Fitting a helical minibinder to an NlpC/P60 family protein

An exposed tryptophan and several loop leucines, set among charged side chains, pose a chemical problem: a binder has to cover the greasy surface without stranding polar groups away from water. Here that surface belongs to an NlpC/P60 family protein from Comamonadaceae, and the binder is a 65-residue minibinder with three helices. All structures and binding effects below are computed, and none is a laboratory measurement.

Target sequence: MGMDEMLRRAQAYVGLPYLDGEFDCADLAVKVQWELWDRLVTLPLHRRRPMGARGQAAQIRALRDELADRIEAPQTGCGVLLLTADDAGAELWHIGTVFQSAGETWVLHNSHALGSAHLQRLADLRRRGMRVEGFYQWREAL

Starting binder: MTNVEILEVLQERAEKAFGKPGGPIIYDLVHTLLNRAKEADSEAEYEKLERFIKLAAKELEKVER

Predicted complex (target, then binder):
């Protein structure tokens, strides 16, 4: 499946709602891995996930270390971890999925702030204040 | 048995094994596969799930020991 076809398939996820406790940024990321790349990535059930930004950040860091390998450059299908801060300066961690097309890096992500899944250029996300923590190749759960 | 029916059985076994080393991980894995099986709507996806179900069942046996 070609790169333009993958970006087209990424568009199909745009508009899926962000649902606290049911379908967050991590849920979209693992759904996409399964549906587009046959990759099984496992997350704790929502009732076992930490609450609040600090707890979620710790969980994301642990999952990163356990489930993925850091890579130097973005590739279609890799994960991207993005950092921002709330008004109180607390670090907010966010997960997206990378799609490369025509020299552009696109990120599919389910945004709490926007209320739904969006496909945005990485450059635009950076301009809005998000910082790339790193790019990651997901490992198979099995 | 269908993929869903098999995974429902694996889910019950994983619940019983939850307190063992590796239990929470296999529990989450089986639950994830069950959700995927409920959403599956193509022959290709059914076959994909069958492969992962076999792998999950083997891993669960290791946890149960």
């Amino acid at each position: 499946m070609g790169m333009d076809e993958m970006l087209r398939r990424a568009q199909a996820y745009v508009g899926l709602p962000y649902l606290d406790g049911e379908f967050d940024c991590a849920d979209l990321a693992v759904k996409v891995q399964w549906e587009l790349w046959d990759r099984l990535v496992t997350l704790p059930l929502h009732r076992r996930r930490p609450m609040g930004a600090r707890g979620q950040a710790a969980q994301i860091r642990a999952l990163r270390d356990e489930l993925a390998d850091r890579i130097e450059a973005p590739q279609t299908g890799c994960g991207v971890l993005l950092l921002t801060a709330d008004d109180a300066g607390a670090e907010l961690w966010h997960i997206g999925t990378v799609f490369q097309s025509a020299g552009e890096t696109w990120v599919l992500h389910n945004s709490h702030a926007l209320g739904s899944a969006h496909l945005q250029r990485l450059a635009d996300l950076r301009r809005r204040g998000m910082r790339v923590e790193g790019f990651y190749q997901w490992r198979e759960a099995l | 048995m269908t993929n869903v029916e098999i995974l429902e059985v694996l889910q019950e076994r994983a619940e019983k094994a939850f307190g063992k080393p590796g239990g929470p991980i296999i529990y989450d894995l089986v639950h994830t596969l069950l959700n995927r099986a409920k959403e599956a709507d193509s022959e290709a996806e059914y076959e994909k799930l069958e492969r992962f179900i076999k792998l999950a069942a083997k891993e669960l046996e290791k946890v149960e020991r």

At the start, binder helices 2 and 3 meet Trp34 on a target helix, along with the target's loop residues Asp38, Leu40, Leu45 and Leu142. Each mutant is compared with its parent, the best design so far.

What is the impact of Leu29Ala + His31Ser on the binding strength of this binder?

Prediction: Binding strength increases. On helix 2, Leu29 rests against target Leu40 and Leu142, whereas alanine only grazes them and Thr42. Serine keeps the contact that His31 makes with target Leu45. Nearby, binder Thr32 gains target Leu40, and binder Asp28 loses target Pro44. Smaller side chains may let the helix settle more comfortably, though neither mutation can be credited alone. Both are carried forward.

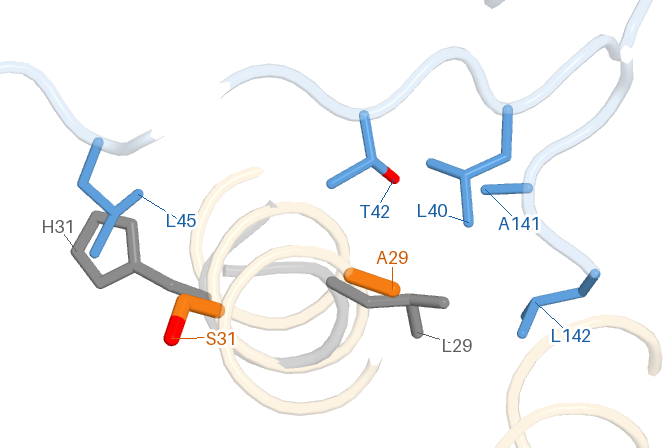
Leu29Ala + His31Ser, with old side chains in gray, new ones in orange, and target Leu40, Thr42, Leu45, Ala141 and Leu142 in blue. Dashes in these pictures mark polar contacts in a single prediction; the text counts only contacts that most of the models share.

Would you expect Lys48Gly + Arg51Pro to loosen the binder's hold on the target?

Prediction: Yes, it loosens greatly. In the parent, Lys48 on helix 3 lies against target Trp34 and Asp38, hydrogen-bonding to the tryptophan's backbone and forming a salt bridge with the aspartate. Binder Arg51 has no lasting partner on the target. The mutant cannot be placed reliably. Glycine removes the lysine side chain and proline tends to break helices, so either could be responsible.

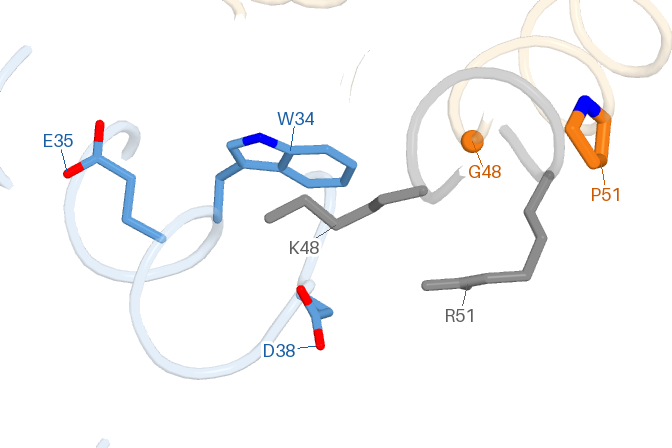
Lys48Gly + Arg51Pro beside target Trp34, Glu35 and Asp38.

Does Ala29Ile + Glu45Val hurt binding?

Prediction: Yes, it hurts binding. Ile29 reaches target Thr42, Ala141 and Leu142, but binder Thr32 loses target Leu40. On helix 3, Glu45 touches and hydrogen-bonds to target Trp34, while valine makes no consistent contact. The cost could come from the lost bond, renewed bulk at position 29, or both.

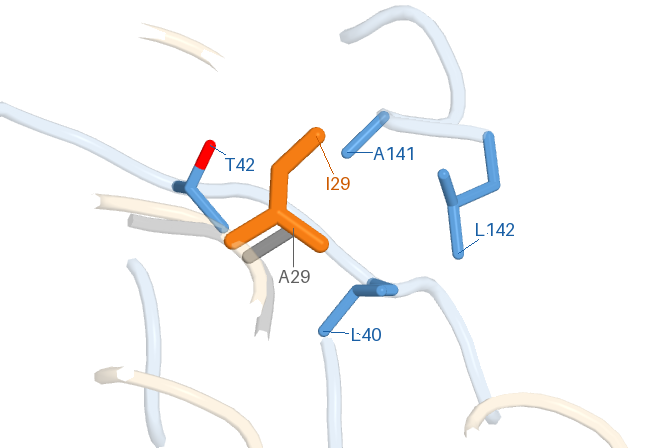
Ala29Ile with target Leu40, Thr42, Ala141 and Leu142.

How does Glu45Arg affect binding strength?

Prediction: Binding strength decreases. Arginine still lies against target Trp34 and adds a salt bridge to target Asp38, but the glutamate's hydrogen bond to the tryptophan is gone. The new charge pair seems a poor exchange, perhaps because binder Lys48 already serves that aspartate.

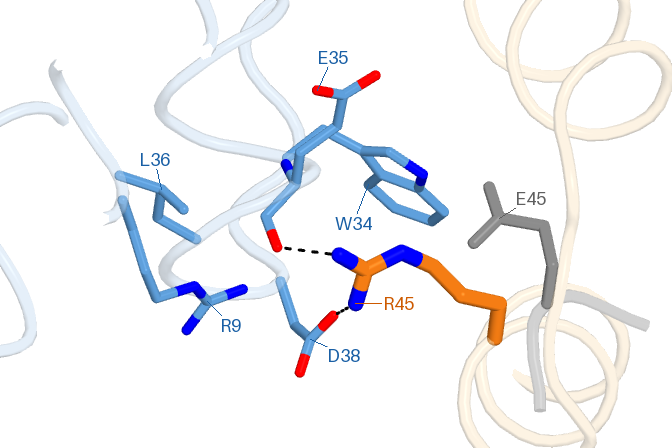
Glu45Arg with target Arg9, Trp34, Glu35, Leu36 and Asp38.

Would you expect Lys48Glu to loosen the hold?

Prediction: Yes, it loosens sharply. No dependable binding geometry emerges. Glutamate cannot donate the lysine's hydrogen bond to the backbone of target Trp34, and it would put a negative charge beside target Asp38, probably turning attraction into repulsion.

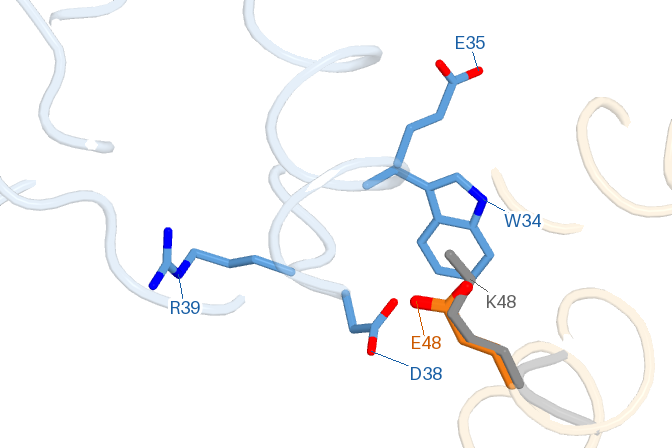
Lys48Glu laid onto the parent's pose, with target Trp34, Glu35, Asp38 and Arg39.

Does Phe18Met + Tyr27Trp hurt binding?

Prediction: Yes, it hurts badly. In the parent, Phe18 on helix 1 just brushes target Arg48, while Tyr27 on helix 2 leans on target Leu45 and hydrogen-bonds to target Arg47. The mutant's placement is uncertain. Tryptophan is bulkier than tyrosine and lacks its hydroxyl, so it may suit this loop poorly, but its effect cannot be separated from the methionine's.

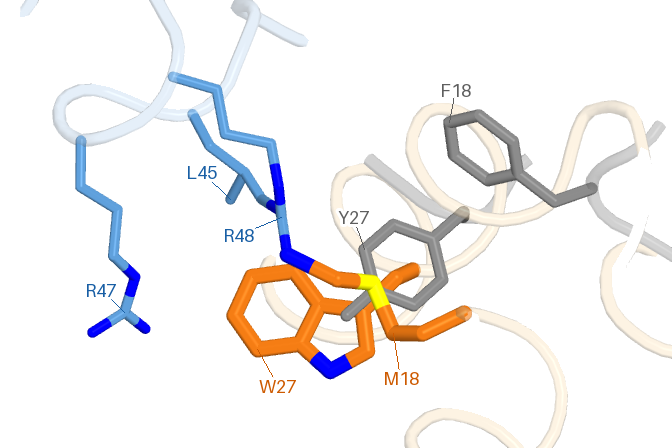
Phe18Met + Tyr27Trp near target Leu45, Arg47 and Arg48.

What does Leu49Val do to binding strength?

Prediction: Binding strength falls steeply. Leu49 on helix 3 presses against target Trp34, and with valine there is no convincing model of the complex. Valine is shorter, branches next to the backbone and favors helices less, so it may fail to reach the ring or to support the helix.

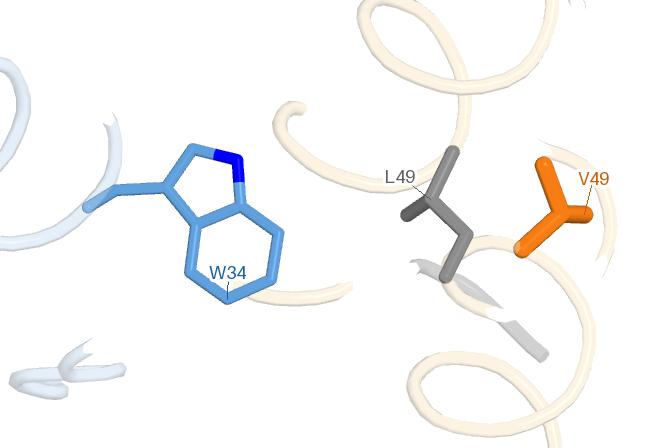
Leu49Val beside target Trp34.

Would you expect Phe52Pro to weaken the binder's grip?

Prediction: Yes, it weakens greatly. Phe52 on helix 3 spans target Trp34 and Leu40, whereas the mutant has no well-defined position on the target. Proline removes the aromatic surface and probably distorts the helix, and either effect could explain the result.

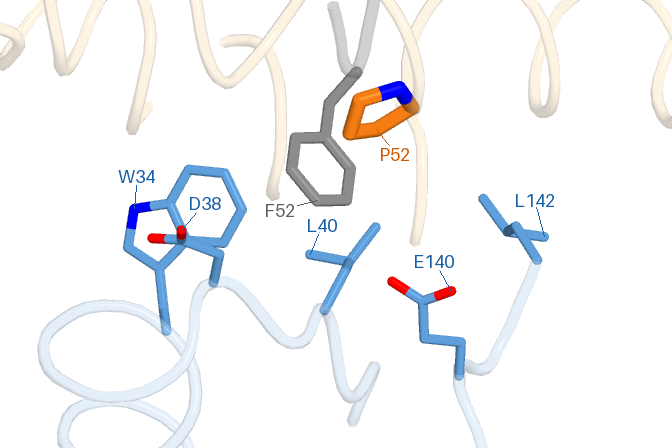
Phe52Pro with target Trp34, Asp38, Leu40, Glu140 and Leu142.

Does Leu33Trp + Leu49Ile hurt binding?

Prediction: Yes, it hurts severely. The parent's Leu33, on helix 2, touches target Trp34 and Leu40, and its Leu49 meets the same tryptophan. The mutant's contacts cannot be assigned with confidence. A large ring at position 33 may crowd this cluster, and isoleucine's branching may fit poorly at 49, but neither is tested alone.

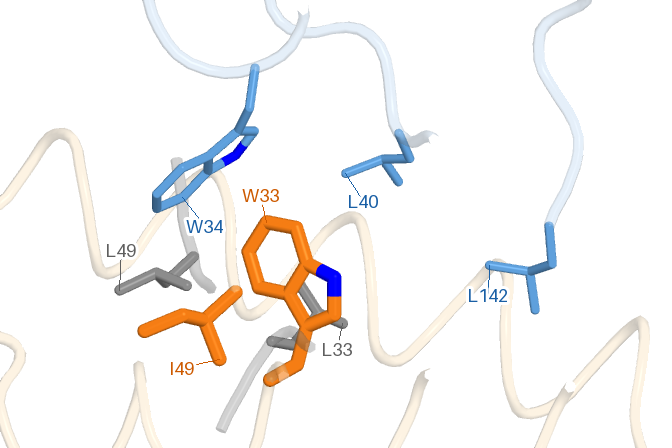
Leu33Trp + Leu49Ile with target Trp34, Leu40 and Leu142.

What is the impact of Ala29Ile + Arg36Ile on binding strength?

Prediction: Binding strength decreases greatly. In the parent, Ala29 skims the target's loops and Arg36, also on helix 2, lies against target Trp34. The mutant yields no trustworthy arrangement. Ala29Ile does less predicted harm when paired with Glu45Val, which casts suspicion on the loss of the long arginine without isolating it.

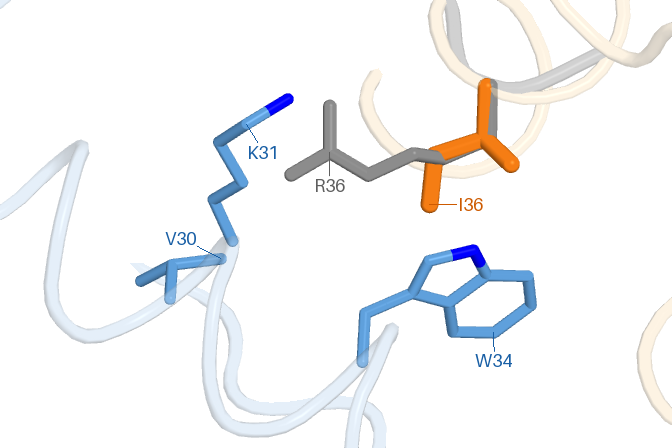
Arg36Ile laid onto the parent's pose, with target Val30, Lys31 and Trp34.

Would you expect Glu59Tyr to loosen the hold?

Prediction: No, the hold is essentially unchanged. Near the end of helix 3, either side chain rests on target Leu142, and in the mutant binder Ala29 also settles against that leucine. This position appears to tolerate quite different chemistry. The parent keeps Glu59.

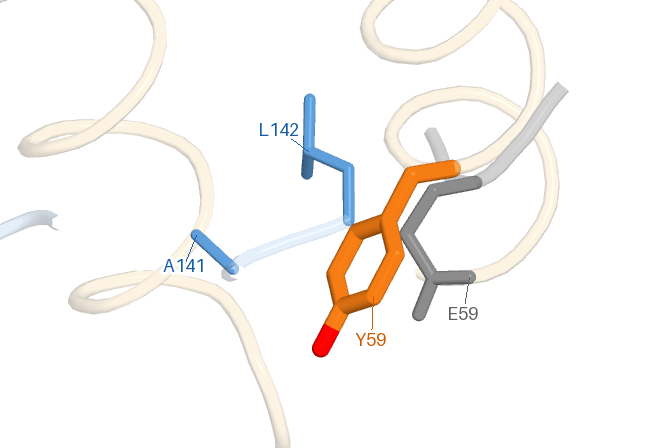
Glu59Tyr beside target Ala141 and Leu142.

Does Lys48Tyr hurt binding?

Prediction: Yes, it hurts a great deal. The mutant has no reliable bound structure. A ring could in principle stack on target Trp34, but tyrosine has no positive charge for target Asp38 and is unlikely to reproduce the lysine's hydrogen bond to the target backbone.

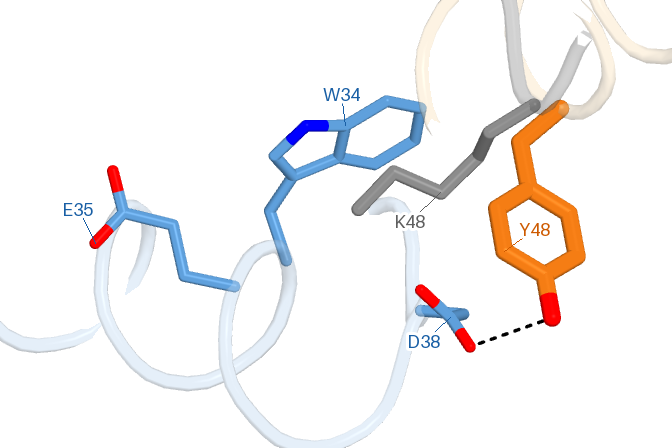
Lys48Tyr with target Trp34, Glu35 and Asp38.

How does Glu45Tyr change binding strength?

Prediction: Binding strength decreases. Tyrosine keeps contact with target Trp34 but loses the glutamate's hydrogen bond. Arginine does the same, which suggests that merely touching the tryptophan does not replace that bond.

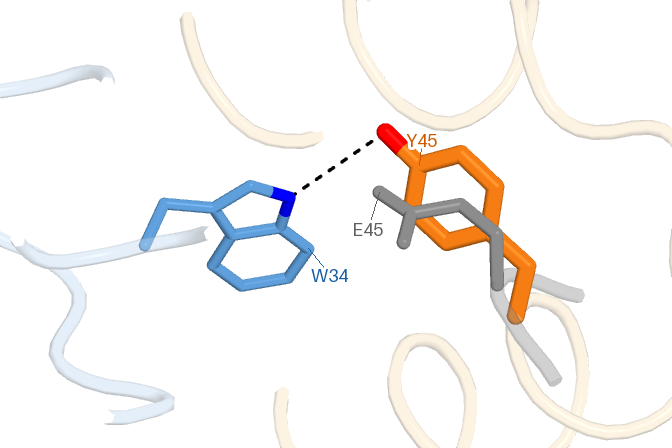
Glu45Tyr beside target Trp34.

Would you expect Lys48Trp to loosen the binder's hold?

Prediction: Yes, it loosens drastically. Where this mutant would sit is unclear. Like glycine, glutamate and tyrosine, tryptophan lacks the flexible, positively charged arm that links target Asp38 to the backbone of target Trp34, and that shared loss is the simplest explanation.

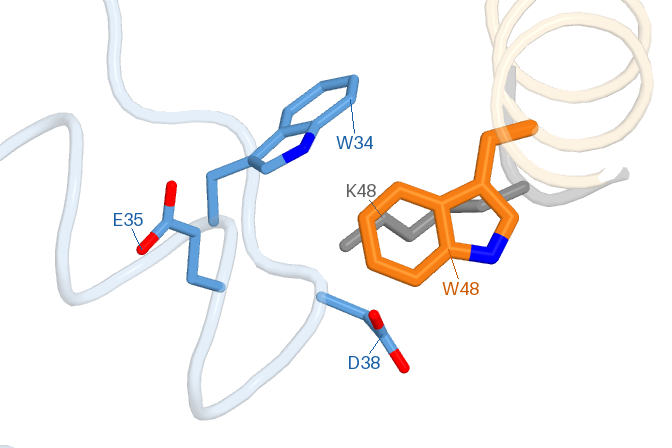
Lys48Trp with target Trp34, Glu35 and Asp38.

Does Asn35Lys hurt binding?

Prediction: No, it helps. Asn35 on helix 2 makes no persistent contact, while the longer lysine just reaches target Glu22 and Asp27. The contact is light, so the likely benefit is a general attraction to these acidic side chains. Lys35 becomes part of the parent.

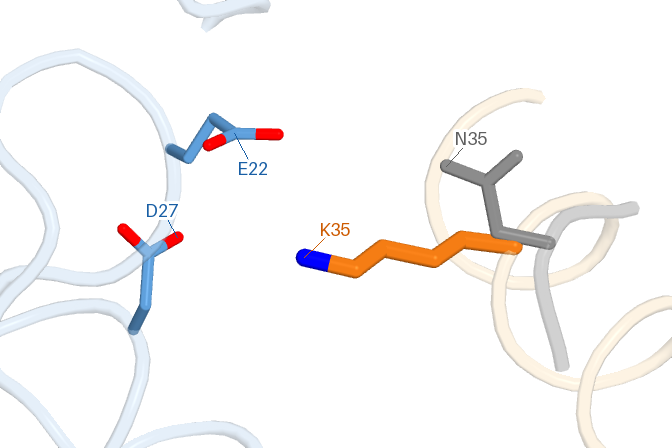
Asn35Lys near target Glu22 and Asp27.

What is the impact of Phe18Leu on binding strength?

Prediction: Binding strength increases. In the current parent Phe18 rests on target Arg48, whereas leucine only brushes target His46. Elsewhere, binder Ala29 gains contact with target Leu142 as binder Leu55 loses it. Binder Glu39 forms a salt bridge with target Lys31, though it also nears the like-charged target Glu35. The leucine's own contacts do not explain the gain, which may reflect a small shift of the whole binder. Leu18 is carried forward.

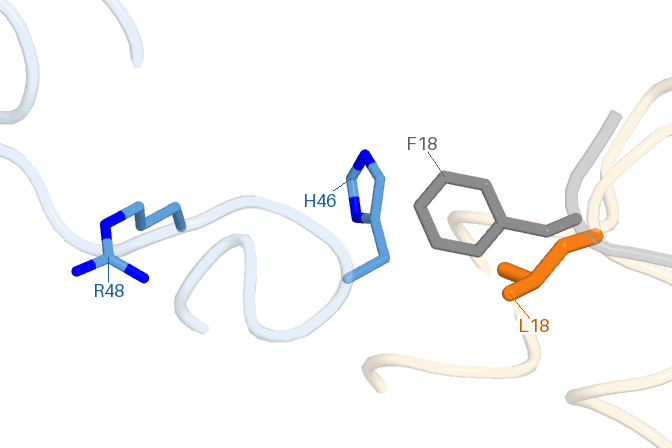
Phe18Leu near target His46 and Arg48.

Would you expect Arg36Met + Glu45Thr to loosen the hold?

Prediction: Yes, it loosens. Methionine keeps the arginine's contact with target Trp34 but trades target Lys31 for Val30. Threonine loses the glutamate's hydrogen bond to that tryptophan and finds no steady partner. Binder Asp28 and Leu55 gain target Leu43 and Leu142, respectively, apparently without making up the difference. The lost bond fits the other results at position 45, although methionine may share the blame.

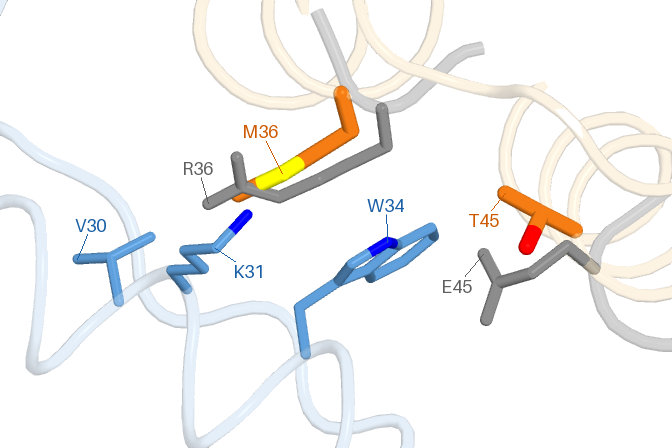
Arg36Met + Glu45Thr with target Val30, Lys31 and Trp34.

The best design of the series carries Phe18Leu + Leu29Ala + His31Ser + Asn35Lys. It ranks far above the start in predicted binding, and its interface is modelled with confidence.

Final binder: MTNVEILEVLQERAEKALGKPGGPIIYDAVSTLLKRAKEADSEAEYEKLERFIKLAAKELEKVER

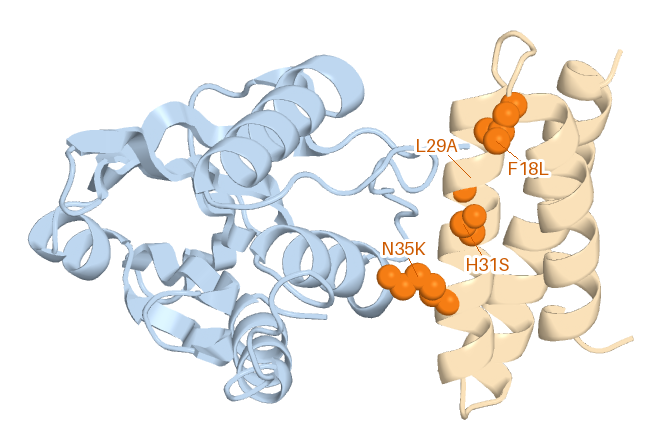
The whole final complex, with the target in pale blue, the binder in pale orange and side chains that differ from the start as orange spheres.

The predictions favor a binder that surrounds target Trp34 with both nonpolar and polar partners. Binder Leu33, Leu49 and Phe52 supply the hydrophobic surface, with the long Arg36 alongside. Binder position 48 is best served by lysine, which engages the target's backbone and Asp38, and position 45 by glutamate, which hydrogen-bonds to the tryptophan.

Along the target loop from Leu40 to His46, the final model uses binder Pro24, Tyr27, Ser31 and Thr32 for packing and Asp28 for hydrogen bonds. The predictions prefer small side chains at binder positions 29 and 31, taken together, leucine over phenylalanine at 18, and a lysine at 35 facing the target's acidic residues. They argue against replacing the binder's Lys48 or Glu45, shortening its Leu49, putting proline in helix 3, or assuming that a larger aromatic ring will fit better.